# Reading a minibinder interface with YktA, mutation by mutation

The target is the UPF0223 protein YktA from Bacillus subtilis: MEYQYPMNEDWTTEEAVDVIAFFQQVELAYEKGADREELLKAYRRFKEIVPGKAEEKKLCGEFEEQSTYSPYRTVKQARESDHAKIKM

The starting design is a 93-residue minibinder: SKVAEIEERLGRLLRSTIAFLFHFVANKKPGLRKKVDKLLDKVMAIVDAGEEAKFAELVKEQENESLRSLVQFAASQYALFLKAKAEFVAELN

Co-folded model of the target and the binder:
């Protein structure tokens, strides 16, 4: 395994799946491009699971450290862009 | 070849993502570890053989909800892998 998605033991299996889905949208954005609406939908679900800013920063930082992809910059671009596809 | 390189990368991501969640569940529920490990072997065999239809049968065999969710997750990841591969091939044309 090249890197691991950050995880919280307290998440249900469904929550863990949805967190992985968000990070996969970030990967897609850096690689082939992510659909803007799907990325934002995954982020909104991620925020439901991880509502606190401190834990969000920790998880996204751990992901970025291993992957080199920034969830923060990706979400920022998705929010600010008029394009249907987000390509980092 | 470019197709072979992309397919290999997508396949590694597919397998690592599946293994990651299986290990997450095994660590969270140690009483299921042996069953999760055996199930992961079966899932990887299906992935390696490209036998997508076998996921549905494997799902039906699981009486435990966590094990069933793991196989459903694997099936979903495999479908995404096939879609990504098809999109790459279409992009080359």

The site on YktA combines an N-terminal loop, Glu2 to Thr12, with helical residues from Thr13 to Lys32. It offers charged, polar and hydrophobic side chains as well as exposed backbone.

Every structure here, and every gain, loss or lack of change in binding, is estimated by computation rather than measured. Each variant is compared with the parent sequence, meaning the best design so far. Mutated residues always belong to the binder.

## Variant 1: Phe20 to Gln and Phe24 to Trp

Both phenylalanines lie in helix 1. Their contacts are unknown because the starting design cannot be placed reliably on the target. What happens when one becomes polar and the other larger?

Result: Predicted binding is far stronger, and this variant becomes the parent sequence. Gln20 lies against target Gln4 and Tyr5 and hydrogen-bonds to the Tyr5 backbone. Trp24 meets target Met7, Glu9, Trp11 and Ala16. A polar side chain may suit the exposed loop backbone, but this comparison cannot separate the two mutations.

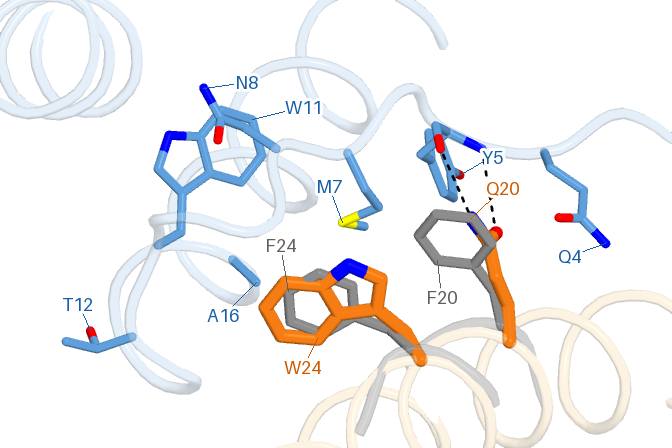
Phe20 to Gln and Phe24 to Trp, with old side chains gray, new ones orange, and target residues including Gln4, Tyr5, Met7 and Trp11 blue. Only one of the repeated predictions is pictured each time, with dashes for its possible hydrogen bonds; the text goes by what most predictions agree on, which may be fewer bonds.

## Variant 2: Phe73 to Ile

Phe73, in helix 4, rests on target Val17 and Ile20. How does a smaller, branched hydrophobic residue compare?

Result: The predicted effect is strongly negative, and Phe73 stays. The binder no longer has a reliable placement, so no new contacts can be described. Isoleucine probably lacks the reach and broad face needed to cover this patch.

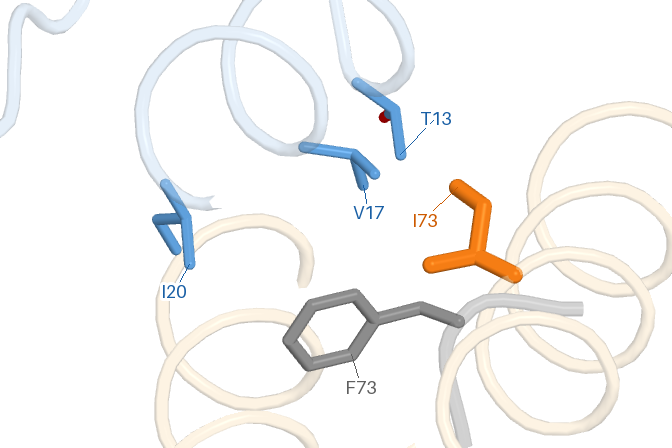
Phe73 to Ile, with target Thr13, Val17 and Ile20.

## Variant 3: Trp24 to Phe and Ser66 to Asp

Trp24 contacts target Met7, Glu9, Trp11 and Ala16, while Ser66 in helix 4 hydrogen-bonds to target Thr13. What follows from a smaller ring and an added negative charge?

Result: The pair is predicted to improve binding, and both are carried forward. Each position keeps its partners. Binder Leu21 now touches target Val17, and binder Glu65 is no longer near the like-charged target Glu14. Aspartate may suit the start of the target helix, where negative charge is generally favorable, though neither mutation is tested alone.

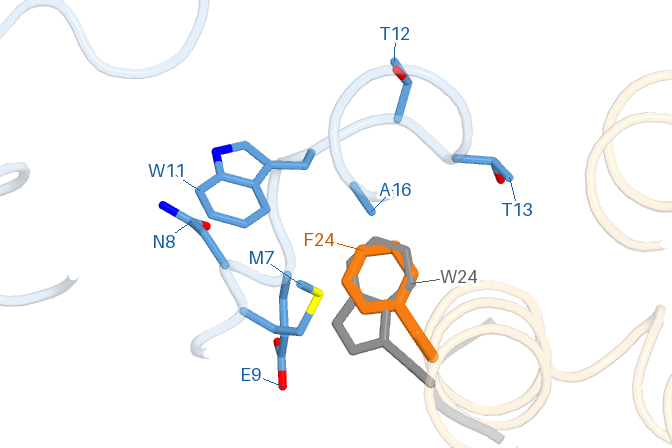
Trp24 to Phe, with target residues including Met7, Glu9, Trp11 and Ala16.

## Variant 4: Val25 to Gln

Val25, in helix 1, sits against target Thr13. What does a longer, polar side chain do here?

Result: Predicted binding is much weaker, so Val25 remains. Gln25 hydrogen-bonds to target Thr13, but binder Asp66 loses its own bond to that residue. Among other shifts, binder Thr17 and Glu91 lose packing against target Tyr5 and Lys32, respectively. Glutamine may crowd a spot that compact valine fits well.

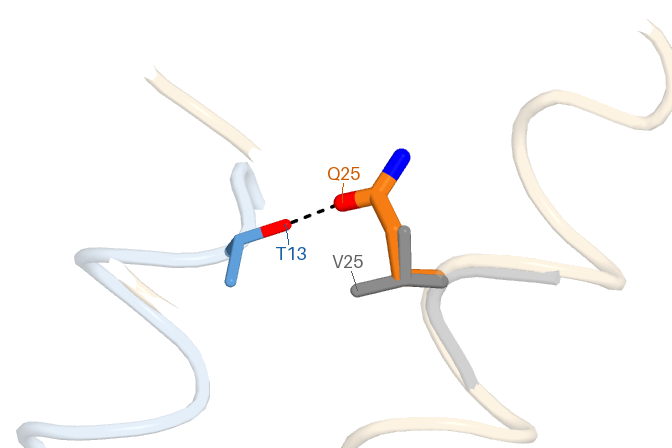
Val25 to Gln, beside target Thr13.

## Variant 5: Ser69 to Ile

Ser69, in helix 4, only grazes target Thr13. Does a bulkier, nonpolar residue make a difference?

Result: The predicted effect is slightly positive, and Ile69 joins the parent sequence. It settles against target Thr13, probably filling space that serine leaves open.

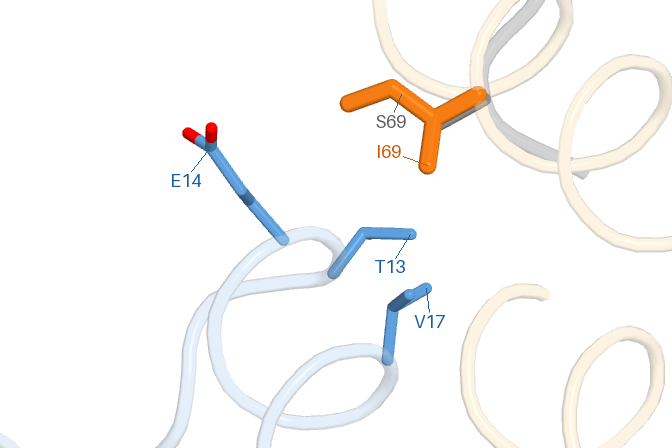
Ser69 to Ile, with target Thr13, Glu14 and Val17.

## Variant 6: Ile69 to Glu

Ile69 leans on target Thr13. What if this position carries a negative charge?

Result: The mutation is predicted to impair binding and is dropped. Glu69 contacts target Thr13 and Glu14 and hydrogen-bonds to the Glu14 backbone, but also approaches that residue's acidic side chain. In this parent sequence, repulsion may outweigh the new bond.

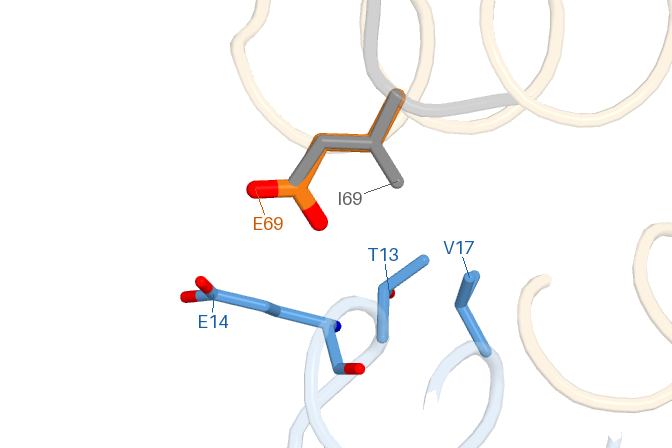
Ile69 to Glu, with target Thr13, Glu14 and Val17.

## Variant 7: Leu13 to Lys

Leu13, in helix 1, has no lasting contact with the target. How does a long, positively charged side chain fare?

Result: Predicted binding is stronger, and Lys13 is kept. It forms a hydrogen bond with target Tyr5 and a salt bridge with target Glu27. The likely advantage is its flexible reach and charged tip, which engage polar groups that leucine cannot.

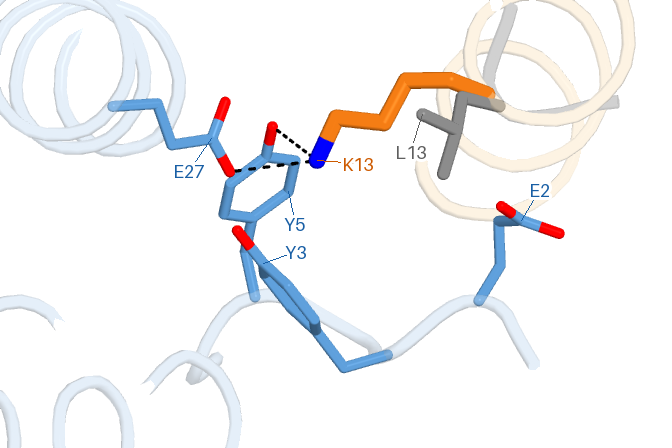
Leu13 to Lys, with target Glu2, Tyr3, Tyr5 and Glu27.

## Variant 8: Gln20 to Asp

Gln20 lies along target Gln4 and Tyr5, bonding to the Tyr5 backbone. What is the effect of a shorter, acidic residue?

Result: Predicted binding is about the same, and Gln20 stays. Asp20 only brushes target Tyr3 and Gln4, and binder Thr17 loses contact with target Tyr5. The backbone hydrogen bond therefore seems dispensable, at least when position 20 remains polar.

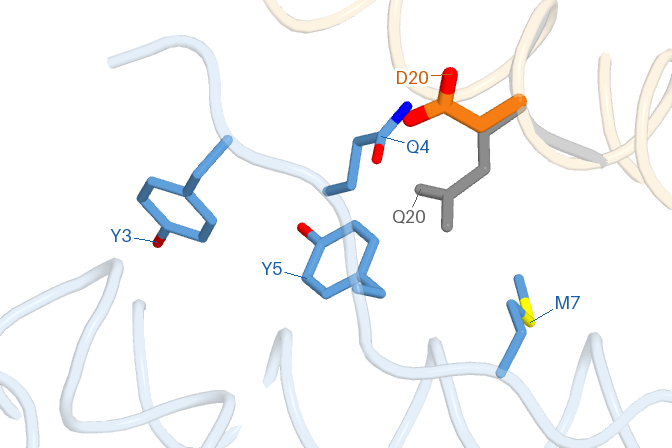
Gln20 to Asp, with target Tyr3, Gln4, Tyr5 and Met7.

## Variant 9: Thr17 to Ile

Thr17, in helix 1, touches target Tyr5. Does trading its hydroxyl for more hydrocarbon matter?

Result: The predicted effect is neutral, leaving the parent sequence as it is. Ile17 still touches target Tyr5, while binder Lys13 and Lys28 lose hydrogen bonds to target Tyr5 and the Glu9 backbone, respectively. Any benefit of extra hydrophobic surface may be offset by these losses.

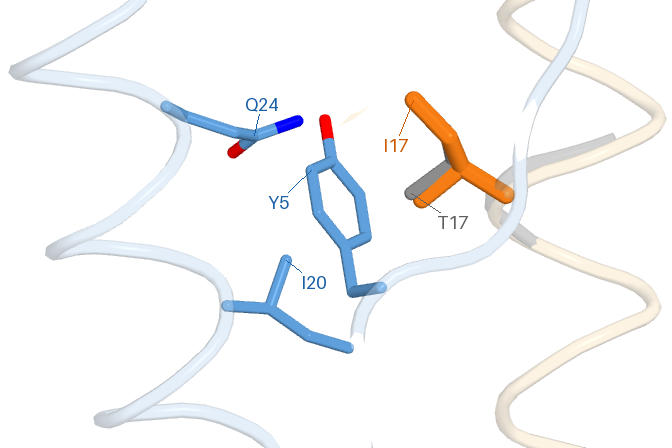
Thr17 to Ile, with target Tyr5, Ile20 and Gln24.

## Variant 10: Lys13 to Phe and Phe73 to Leu

Lys13 engages target Tyr5 and Glu27, and Phe73 covers target Val17 and Ile20. What happens when the first position gains a ring and the second loses one?

Result: Together they are predicted to impair binding, and neither is kept. Phe13 rests against target Tyr3 and Tyr5 without lysine's polar bonds. Leu73 reaches only target Val17, although binder Thr17 and Leu21 now touch target Ile20. The lost salt bridge, the missing ring at position 73, or both could be responsible.

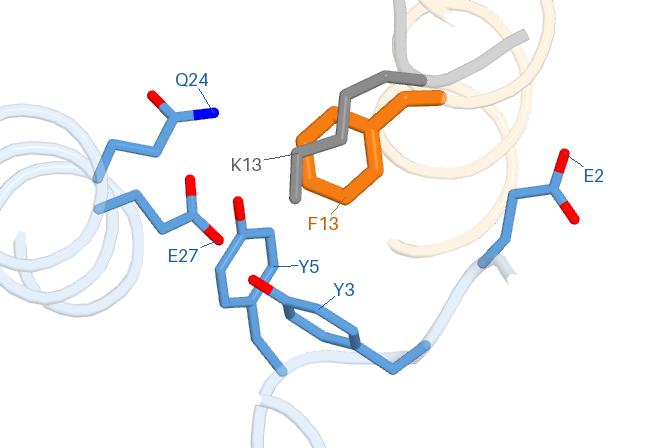
Lys13 to Phe, with target residues including Tyr3, Tyr5 and Glu27.

## Variant 11: Ser16 to His and Phe88 to Tyr

Ser16 in helix 1 contacts target Glu2, and Phe88 in helix 4 contacts target Lys32. What comes of rings that can hydrogen-bond at both positions?

Result: Predicted binding hardly changes, so the pair is set aside. Both contacts persist, His16 bonds to the backbone of target Tyr3, and binder Lys13 also bonds to that tyrosine. These new hydrogen bonds may simply replace ones made with water.

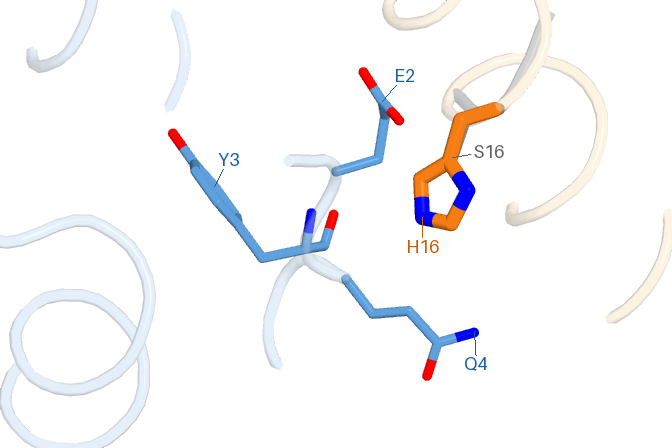
Ser16 to His, with target Glu2, Tyr3 and Gln4.

## Variant 12: Lys35 to Glu and Phe88 to Glu

Lys35, in helix 2, has no consistent target partner, while Phe88 lies against target Lys32. How do two glutamates compare?

Result: No clear effect on binding is predicted, and the parent sequence stands. Glu35 has no regular partner either. Glu88 touches target Lys32 without forming a salt bridge, and a few contacts elsewhere lapse. The ring at position 88 appears unnecessary.

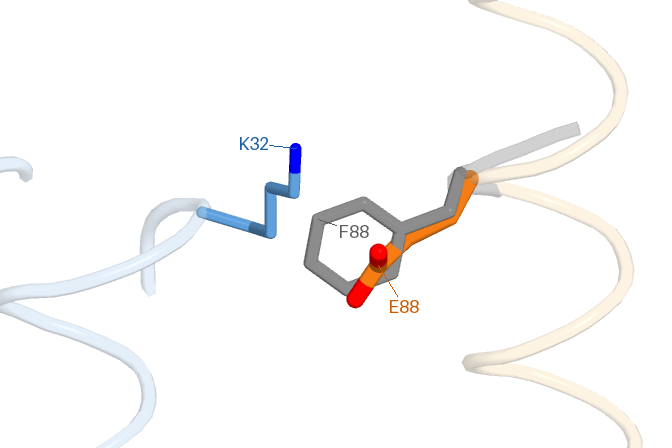
Phe88 to Glu, beside target Lys32.

## Variant 13: Val59 to Glu and Phe88 to Glu

Val59, in helix 3, makes no sustained target contact. What if it becomes acidic along with Phe88, the neighbor of target Lys32?

Result: Predicted binding stays level, and neither mutation is adopted. Glu59 finds no stable partner, and Glu88 again lies against target Lys32. Placing an opposite charge beside this lysine seems to offer little, perhaps because water screens the attraction.

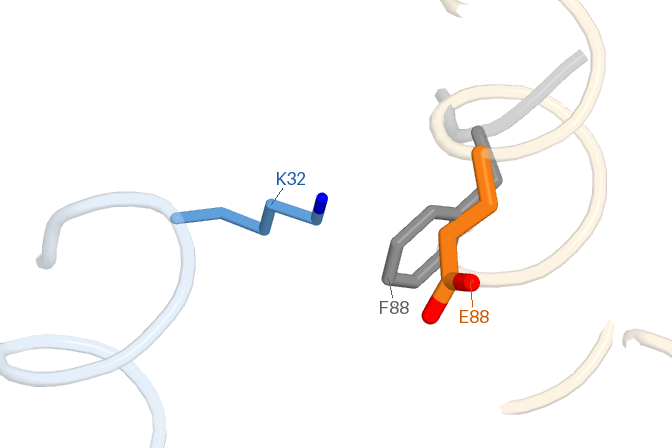
Phe88 to Glu in this variant, with target Lys32.

## Variant 14: Ile69 to Glu and Glu91 to Asp

Ile69 touches target Thr13. Glu91, also in helix 4, lies along target Lys32 and forms a salt bridge with it. What follows from adding one acidic side chain and shortening another?

Result: The predicted effect is roughly neutral, and the parent sequence is retained. Asp91 keeps the salt bridge but loses the packing. Glu69 touches target Thr13 and bonds to the Glu14 backbone, again near a like charge. The contacts do not explain the contrast with variant 6, and both the parent sequence and position 91 differ.

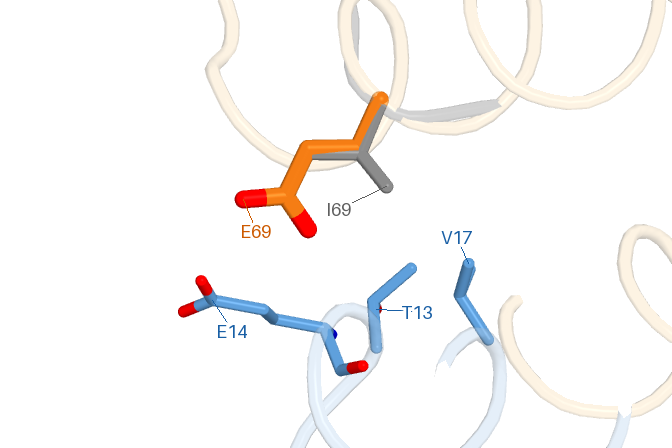
Ile69 to Glu in this variant, with target Thr13, Glu14 and Val17.

## Variant 15: His23 to Asn

His23 sits in helix 1 without a persistent target contact. Does a small amide change anything?

Result: Predicted binding is essentially unchanged, and His23 stays. Asn23 also lacks a regular partner, suggesting that this position contributes little to the interface.

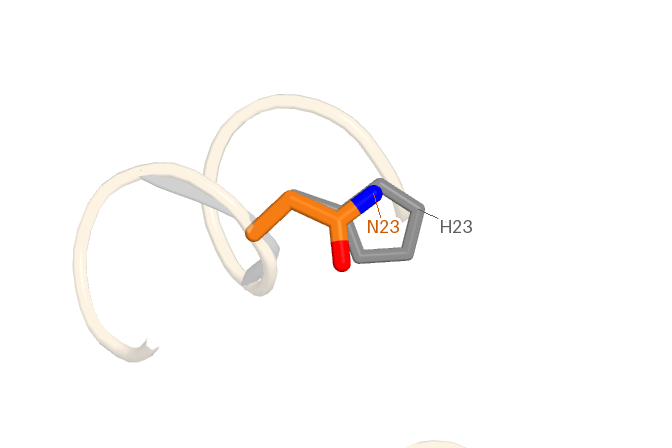
His23 to Asn, with no target residue near enough to draw.

## Variant 16: Phe24 to Trp and Phe88 to Glu

In this parent sequence, Phe24 contacts target Met7, Trp11 and Ala16, and Phe88 contacts target Lys32. How does a larger ring fare alongside the glutamate?

Result: Binding is predicted to be similar, so neither is carried forward. Trp24 extends its contacts to target Glu9, Thr12 and Thr13, and Glu88 stays against target Lys32. Binder Arg12 loses its salt bridge with target Glu2. Wider coverage may be balanced by such losses elsewhere.

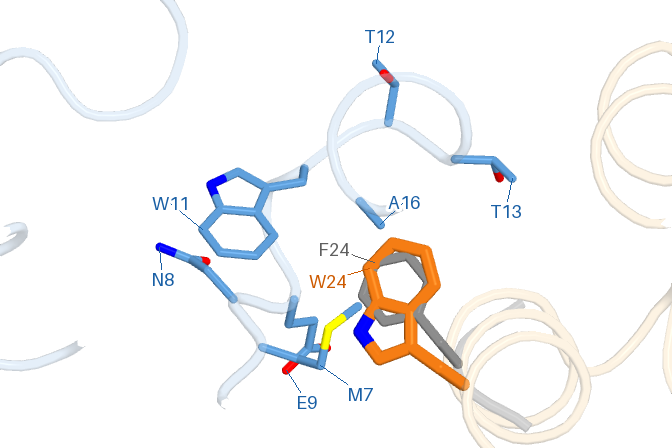
Phe24 to Trp, with target residues including Met7, Trp11, Thr13 and Ala16.

## Variant 17: Phe24 to Lys and Phe88 to Leu

Phe24 rests on target Met7, Trp11 and Ala16, and Phe88 on target Lys32. What happens when both rings are replaced?

Result: There is little change in predicted binding, and the parent sequence holds. Lys24 keeps the same partners and bonds to the backbone of target Glu9 and Trp11, while binder Lys28 loses those bonds. Leu88 has no lasting contact. Lysine's hydrocarbon stem probably stands in for the ring while its tip takes over from Lys28.

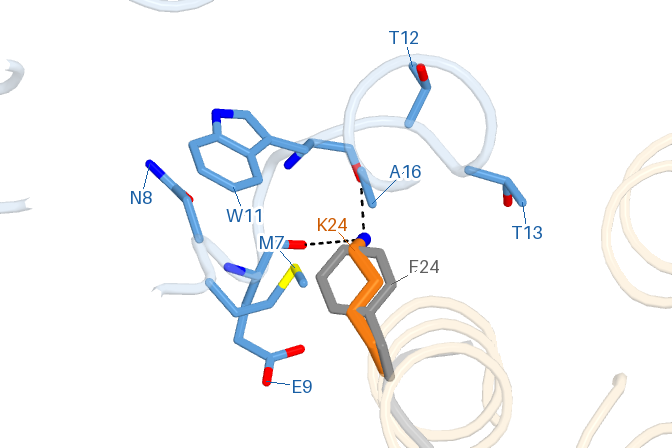
Phe24 to Lys, with target residues including Met7, Glu9, Trp11 and Ala16.

## The final design and what YktA wants from a binder

The best design overall is variant 7: SKVAEIEERLGRKLRSTIAQLFHFVANKKPGLRKKVDKLLDKVMAIVDAGEEAKFAELVKEQENEDLRILVQFAASQYALFLKAKAEFVAELN

Its predicted binding is far stronger than that of the start, from which it differs by Leu13 to Lys, Phe20 to Gln, Ser66 to Asp and Ser69 to Ile.

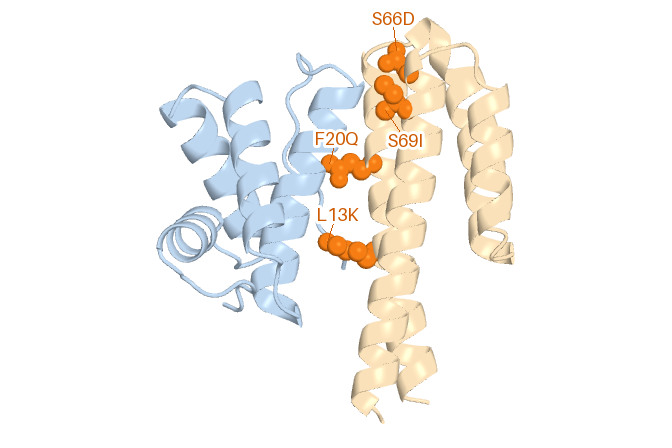
The final complex, with the target pale blue, the binder pale orange, and side chains that differ from the start as orange spheres.

The predictions favor an interface carried by binder helices 1 and 4. Against the target helix, they favor phenylalanine at position 73 over Val17 and Ile20, and compact valine at 25 beside Thr13. Isoleucine at 69 adds a little, and Asp66 supplies a hydrogen bond to the same threonine.

Along the target loop, they favor lysine at binder position 13, within reach of target Tyr5 and Glu27, and probably a polar residue at 20. Position 24 appears to need enough hydrocarbon to cover target Met7, Trp11 and Ala16, which Phe, Trp and Lys all provide. Binder Arg12, Lys28, Gln77 and Glu91 add polar contacts whose individual worth is not isolated. Positions 16, 17, 23, 35, 59 and 88 tolerate the mutations tried.

The predictions argue against replacing the ring at 73 with a smaller aliphatic group, placing glutamine at 25 and, less consistently, putting glutamate at 69 near target Glu14. An extra hydrogen bond alone is no assurance of stronger predicted binding.